A binder for human RecQ-mediated genome instability protein 2 faces a site where exposed nonpolar side chains lie among acidic and basic ones. The chemical problem is to cover the greasy surface without stripping water from charges that then find no partner.

Target sequence: AAAADSFSGGPAGVRLPRSPPLKVLAEQLRRDAEGGPGAWRLSRAAAGRGPLDLAAVWMQGRVVMADRGEARLRDPSGDFSVRGLERVPRGRPCLVPGKYVMVMGVVQACSPEPCLQAVKMTDLSDNPIHESMWELEVEDLHRNIP

Starting minibinder, 70 residues: MSEEQKEFFREIILEVLEVKDSDTYMQSEKIQKLMALEIAKQQGYDLSEEDKQELVDLFMEVVEEFFENQ

Predicted structure:
């Protein structure tokens, strides 16, 4: 279950399985990501903390533009693009400018504009709570990862 | 809060949870508290401090129940 995953640690020591998908803002990827395909990490060196793996991420944003299985989304920190939406179940209904969506995806690029390959997409437009809380959720998650 | 008001908020909380997959985590008590209070604000309620705490407790209860059924 998802709750068990967020509290799972290795039974002995600190050797853990892969981290669960991180919640991130576009600017964090653009400014703080390092490495490259297959090995992206998010630097926290400015806060004196070790980097976080960026295998898969959760991002949210409002659809600014959509075309041929791609979309540009905007979160409070900036824009990012999402590709592969033709292969995501129920991704097509989300490809309407103005919709607010959540995407789980694999980081493909981080600058000059972050880009994800979508794995999952969900329309969050029906309740404004999701957008209102997103930045706080991201901040809280990052504070609670040692 | 009345039982009617609690059921109203329970329905909203479930709607919030149902659009996110079970592998989406919310997850700290701090975020759950803030989300519960933001829901009340967005619904136009100016709850007493006692009712705010009751709503926070309800939110956490619904979250716990929701993920137990996954």
């Amino acid at each position: 279950a998802a709750a068990a995953d967020s509290f799972s640690g290795g039974p002995a020591g600190v050797r853990l399985p892969r981290s669960p998908p991180l919640k991130v803002l576009a600017e964090q990827l653009r400014r703080d990501a390092e490495g490259g395909p297959g090995a992206w990490r998010l630097s926290r060196a400015a806060a004196g903390r070790g980097p976080l793996d960026l295998a898969a991420v959760w991002m949210q944003g409002r659809v600014v533009m959509a075309d041929r299985g791609e979309a540009r989304l905007r979160d409070p920190s900036g824009d990012f693009s999402v590709r592969g939406l033709e292969r995501v179940p129920r991704g097509r209904p989300c490809l309407v400018p103005g919709k607010y969506v959540m995407v789980m995806g694999v980081v493909q690029a981080c600058s000059p504009e972050p880009c994800l390959q979508a794995v999952k997409m969900t329309d969050l437009s029906d309740n404004p709570i999701h957008e209102s809380m997103w930045e706080l959720e991201v901040e809280d998650l990052h504070r609670n990862i040692p | 809060m009345s039982e009617e008001q609690k059921e109203f908020f329970r329905e909203i909380i479930l709607e919030v949870l149902e659009v996110k997959d079970s592998d989406t985590y919310m997850q700290s008590e701090k975020i759950q508290k803030l989300m519960a209070l933001e829901i009340a604000k967005q619904q136009g309620y100016d709850l007493s401090e006692e009712d705010k705490q009751e709503l926070v407790d309800l939110f956490m209860e619904v979250v716990e129940e929701f993920f137990e059924n996954q």

Every structure and every effect on binding described here is predicted by computation, not measured. The binder meets the target with two helices and the loop between them. Each variant is made from the incumbent, the best design so far, and its mutations carry forward only if it replaces that design.

## Variant 1

In S22A+D23E+I31L, the original loop residue S22 has no steady contact, D23 forms a salt bridge with target K120, and I31 in helix 2 rests on target M133, L136, E137 and D140. With the starting design as the baseline, the combination sharply lowers predicted affinity. The binder shifts: E23 moves to target S6, S19 and P20, L31 leaves target M133, and binder D21 also loses its bridge to target K120. No single mutation can be blamed.

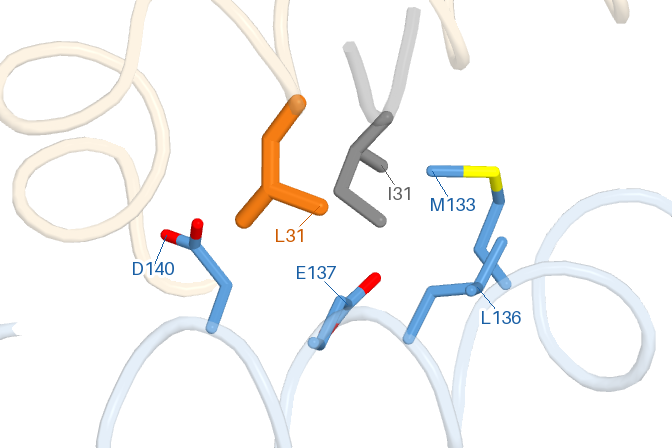
I31L beside target M133, L136, E137 and D140, with the old side chain gray, the new one orange and target residues blue. Dashes in these pictures mark polar contacts in a single prediction; the text follows the consensus of the predictions, so the two can differ.

## Variant 2

Y25H replaces a loop tyrosine that has no steady contact. With it in place, predicted binding is slightly stronger than for the incumbent, and the mutation is kept. H25 lies against target P20, and its smaller ring may be easier to accommodate there.

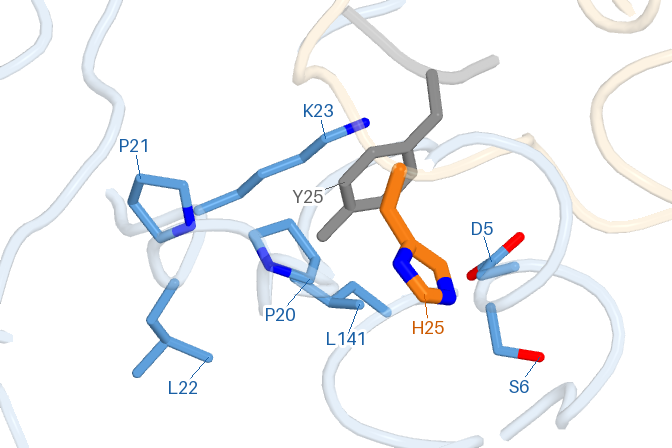
Y25H near target P20, P21, K23 and L141.

## Variant 3

M26F alters the next loop residue, also without a steady partner. Under this mutation, predicted affinity hardly moves. F26 reaches target F7, P17, L141 and N144, but binder H25 and I31 give up packing, so gains and losses may cancel.

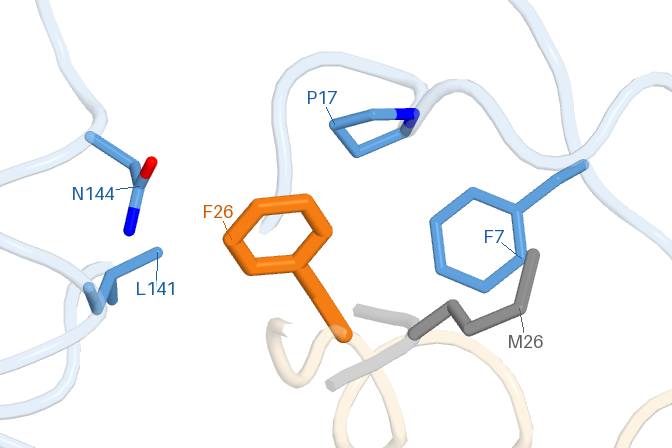
M26F with target F7, P17, L141 and N144.

## Variant 4

H25L removes the histidine that touches target P20. Predicted affinity afterward is essentially unchanged. L25 has no steady contact, which suggests that the earlier gain owes more to removing tyrosine than to touching the proline.

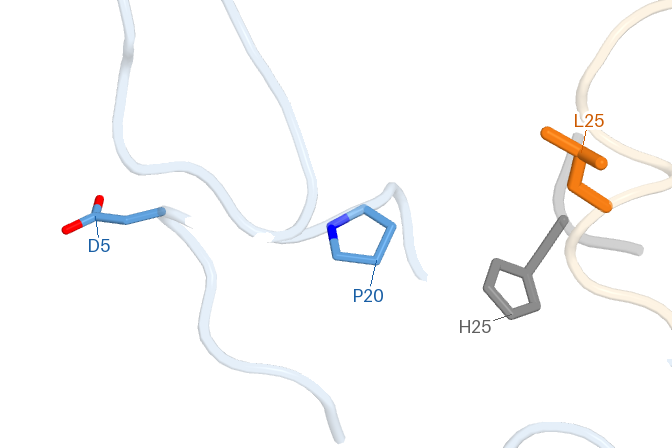
H25L near target D5 and P20.

## Variant 5

K20Y+D21T+I31V replaces two charged loop residues, K20 paired with target E137 and D21 with target K120, and trims I31 where it meets the target helix from M133 to D140. Relative to the incumbent, the set keeps predicted affinity near baseline. Y20 hydrogen-bonds to target E137, T21 has no steady partner, and V31 retains target L136 and D140. New backbone hydrogen bonds from the loop may offset the lost salt bridges.

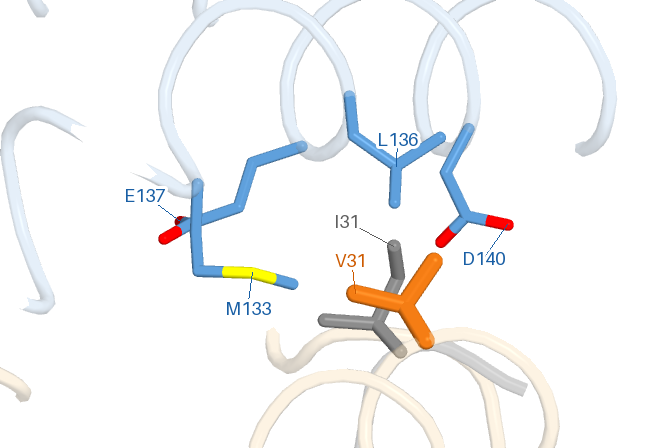
I31V against target M133, L136, E137 and D140.

## Variant 6

D21F changes the aspartate that lies against target W58 and pairs with target K120. With phenylalanine in place, modelled binding is far weaker than for the incumbent. F21 only grazes target K23 and E137, and binder V19 loses target L124. Since threonine is tolerated in variant 5, the cause may be nonpolar bulk as well as lost charge.

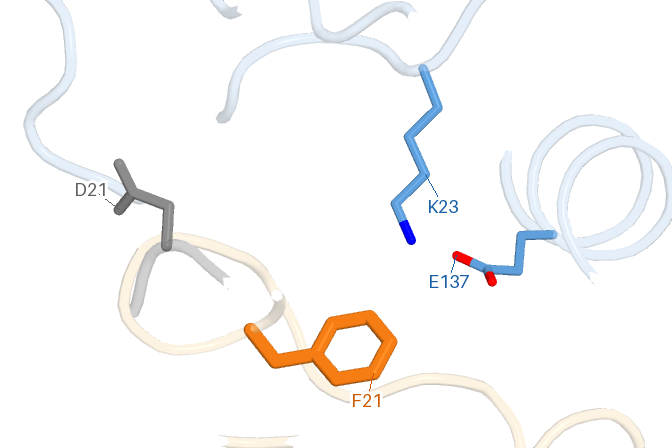
D21F near target K23 and E137, with the old binder overlaid on the new pose.

## Variant 7

D23F replaces the other loop aspartate paired with target K120. Under this mutation, computed affinity moves downward. F23 settles against target E137 instead, and binder H25 leaves target P20. Losing an acid suited to the target lysine probably helps displace the loop.

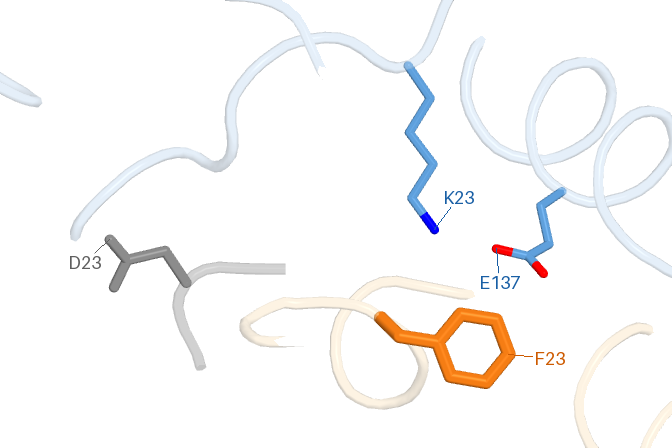
D23F near target K23 and E137, with the old binder overlaid on the new pose.

## Variant 8

V19L+D21M+Q42W spans the interface. V19 in helix 1 touches target L124 and H130, D21 pairs with target K120, and Q42 in helix 2 covers target P128 and I129 while hydrogen-bonding to the I129 backbone and S132. Predicted affinity after these mutations is greatly reduced. L19 keeps its partners, M21 has none, and W42 lies on target N127 and P128 without the hydrogen bonds. The result resembles D21F, although the three effects cannot be separated.

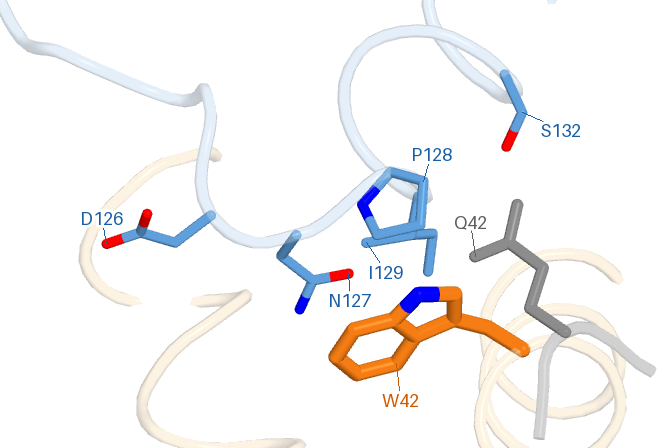
Q42W beside target N127, P128, I129 and S132.

## Variant 9

Q42L alone removes the glutamine that hydrogen-bonds to target I129 and S132. Against the incumbent, it keeps predicted affinity about level. L42 still covers target P128 and I129, so nonpolar packing appears sufficient here.

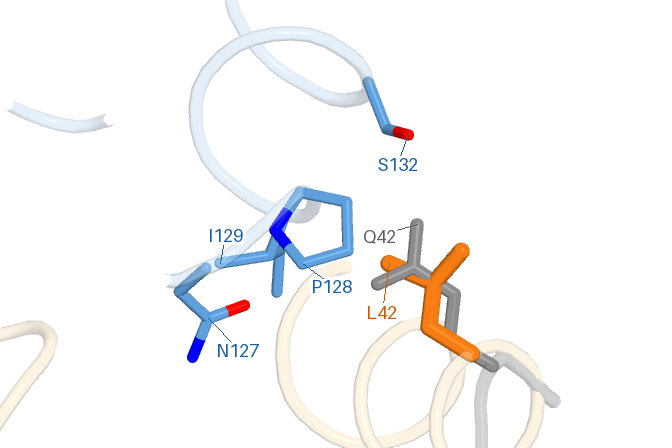
Q42L beside target N127, P128, I129 and S132.

## Variant 10

I31Y enlarges the side chain resting on target M133, L136, E137 and D140. With tyrosine in place, expected binding is about the same as for the incumbent. Y31 touches the same residues, so the ring seems to fit without adding anything useful.

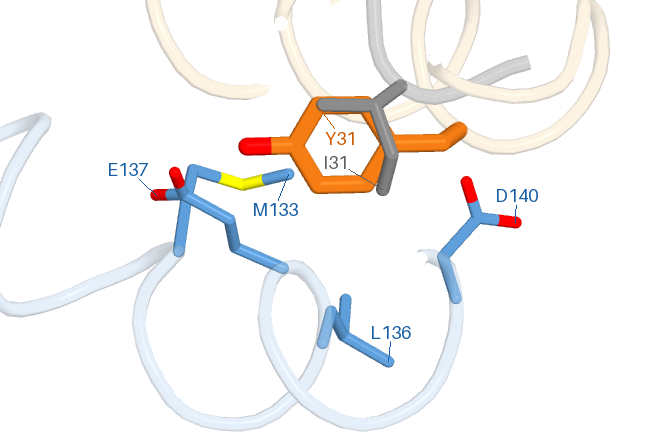
I31Y against target M133, L136, E137 and D140.

## Variant 11

V19Q puts an amide where valine touches target L124 and H130. Under this mutation, predicted affinity probably falls. Q19 hydrogen-bonds to target H130 but no longer covers L124, and a bond that competes with water may not repay the lost nonpolar contact.

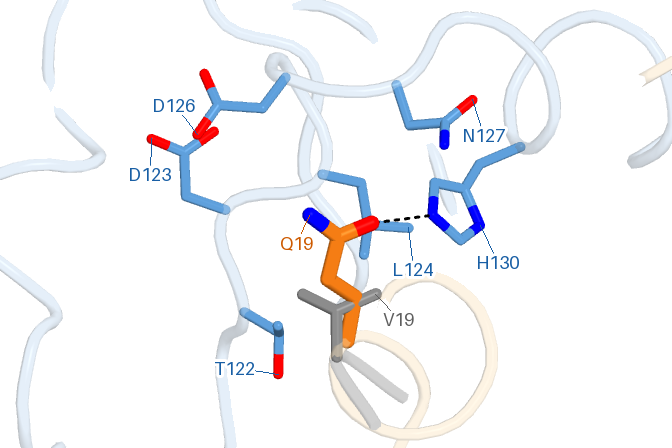
V19Q near target T122, L124 and H130.

## Variant 12

V19P exchanges the same valine, against target L124 and H130, for proline. Computed affinity after the exchange is roughly unchanged. P19 retains target L124 but not H130, consistent with the leucine being the more important partner.

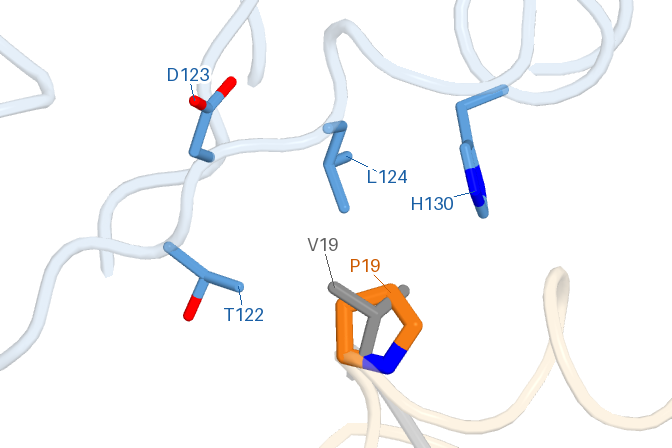
V19P near target T122, L124 and H130.

## Variant 13

Q27P removes a loop glutamine that hydrogen-bonds to target E137. With the incumbent as the baseline, it raises predicted affinity, and it is carried forward with Y25H. P27 has no steady contact in this model, but binder D23 gains a backbone hydrogen bond to target W58, and binder M35 reaches target I129. Proline restricts backbone rotation and may hold the loop in a shape suited to the site.

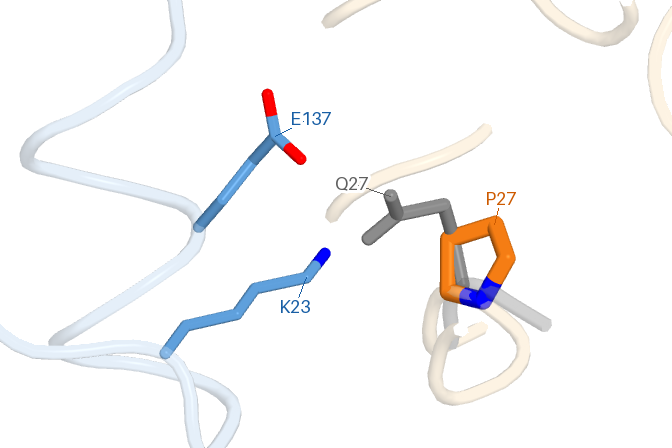
Q27P near target K23 and E137.

## Variant 14

I31V, now on its own, shortens the isoleucine spanning target M133, L136, E137 and D140. With valine in place, predicted binding is slightly weaker than for the incumbent. V31 retains only target D140, and binder L34 loses target M133. Shorter reach probably carries a small cost, which the different loop of variant 5 may mask.

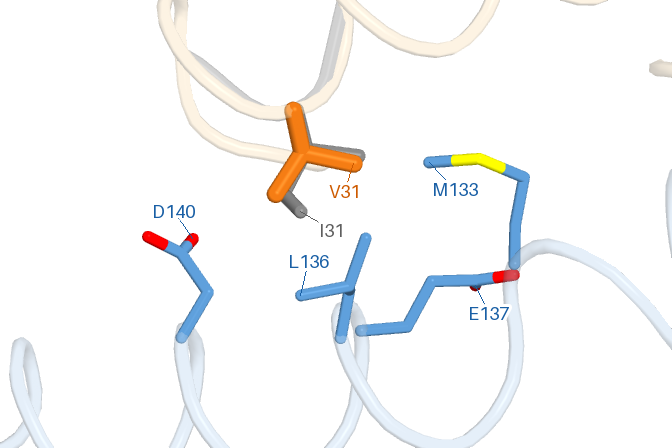
I31V against target M133, L136, E137 and D140.

## Variant 15

T24M lengthens a loop residue that touches target W58. Under this mutation, modelled affinity stays about where it is. M24 extends to target M102 as well, but binder K20 leaves target M102 and H130, apparently an even trade.

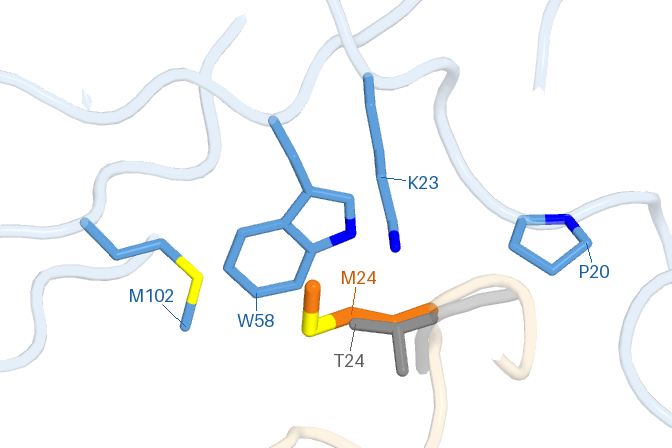
T24M with target P20, K23, W58 and M102.

## Variant 16

Before D23E+M26F+L34I, the incumbent's D23 pairs with target R18 and makes a backbone hydrogen bond to target W58, M26 has no steady partner, and L34 in helix 2 touches target M133. Predicted affinity after the mutations is slightly improved, and all three are kept. E23 retains the backbone bond and bridges to target K120, F26 makes no steady contact, and I34 stays on target M133. The new pairing may help, but it is not isolated, and D23E also occurs in the much poorer variant 1.

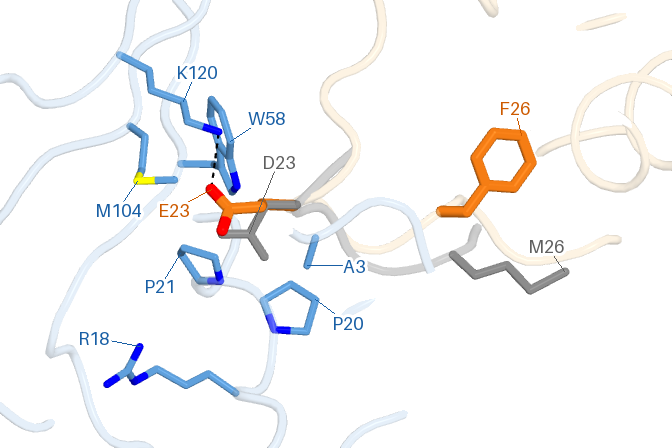
D23E and M26F near target R18, P20, W58 and K120.

## Variant 17

M35K introduces a charge in helix 2 where methionine covers target I129 and M133. Compared with the incumbent, it lowers predicted affinity. K35 keeps both contacts and adds a salt bridge to target E137, while binder D21 and T24 lose their packing against target W58. The cost of partly burying a charge, together with the loop's losses, may outweigh the new ion pair.

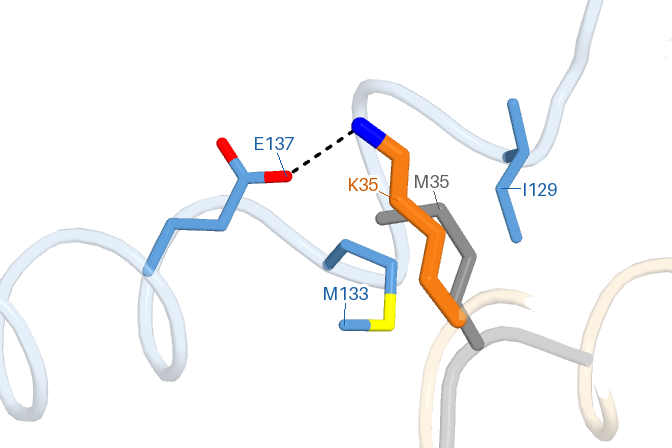
M35K with target I129, M133 and E137.

## Variant 18

I31W replaces an isoleucine that now touches target L136 and D140. With tryptophan in place, computed binding is weaker than for the incumbent. W31 adds target M133 and E137, but binder E23 loses its bridge to target K120 and binder V16 leaves target I129. The indole, larger than the tolerated tyrosine ring, may push other parts of the interface out of position.

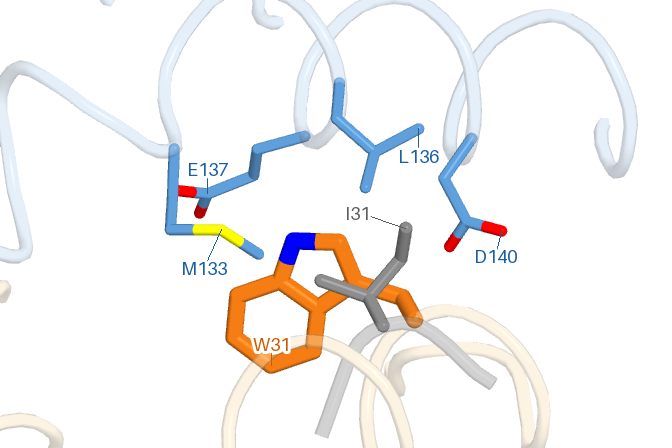
I31W against target M133, L136, E137 and D140.

## What the predictions favor

The best design is variant 16, which carries D23E+Y25H+M26F+Q27P+L34I. It is predicted to bind far better than the starting design, and its interface is modelled with confidence.

Final sequence: MSEEQKEFFREIILEVLEVKDSETHFPSEKIQKIMALEIAKQQGYDLSEEDKQELVDLFMEVVEEFFENQ

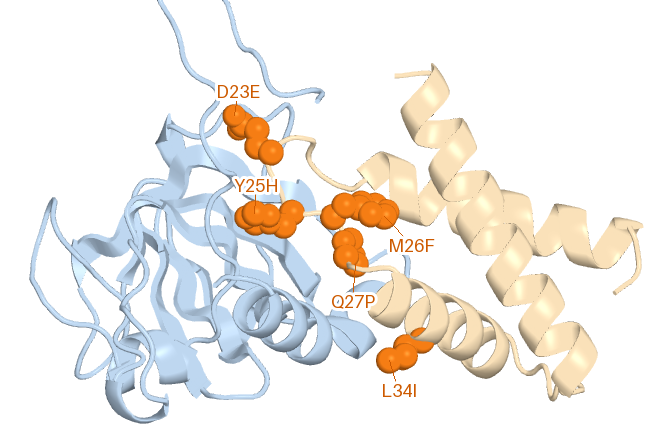
The final complex, with the target pale blue, the binder pale orange and side chains that differ from the start as orange spheres.

The predictions favor nonpolar cover for the target's exposed hydrophobic residues. Binder V16, I34, M35 and I39 gather over target I129 and M133, and valine or proline at binder position 19 meets target L124. Binder position 31, against target L136 and D140, suits isoleucine and accepts tyrosine, with valine slightly poorer. Binder position 42 covers target P128 and I129 about equally well as glutamine or leucine.

In the binder's loop, they favor acids at positions 21 and 23 near target K120 and W58, histidine or leucine at 25, and proline at 27, whose benefit seems to come from shape. They disfavor bulky nonpolar replacements for those acids, lysine at 35, tryptophan at 31 and probably glutamine at 19. Added contact is not enough in these models, which favor side chains that fit while leaving both the helices and the acidic loop seated on the target.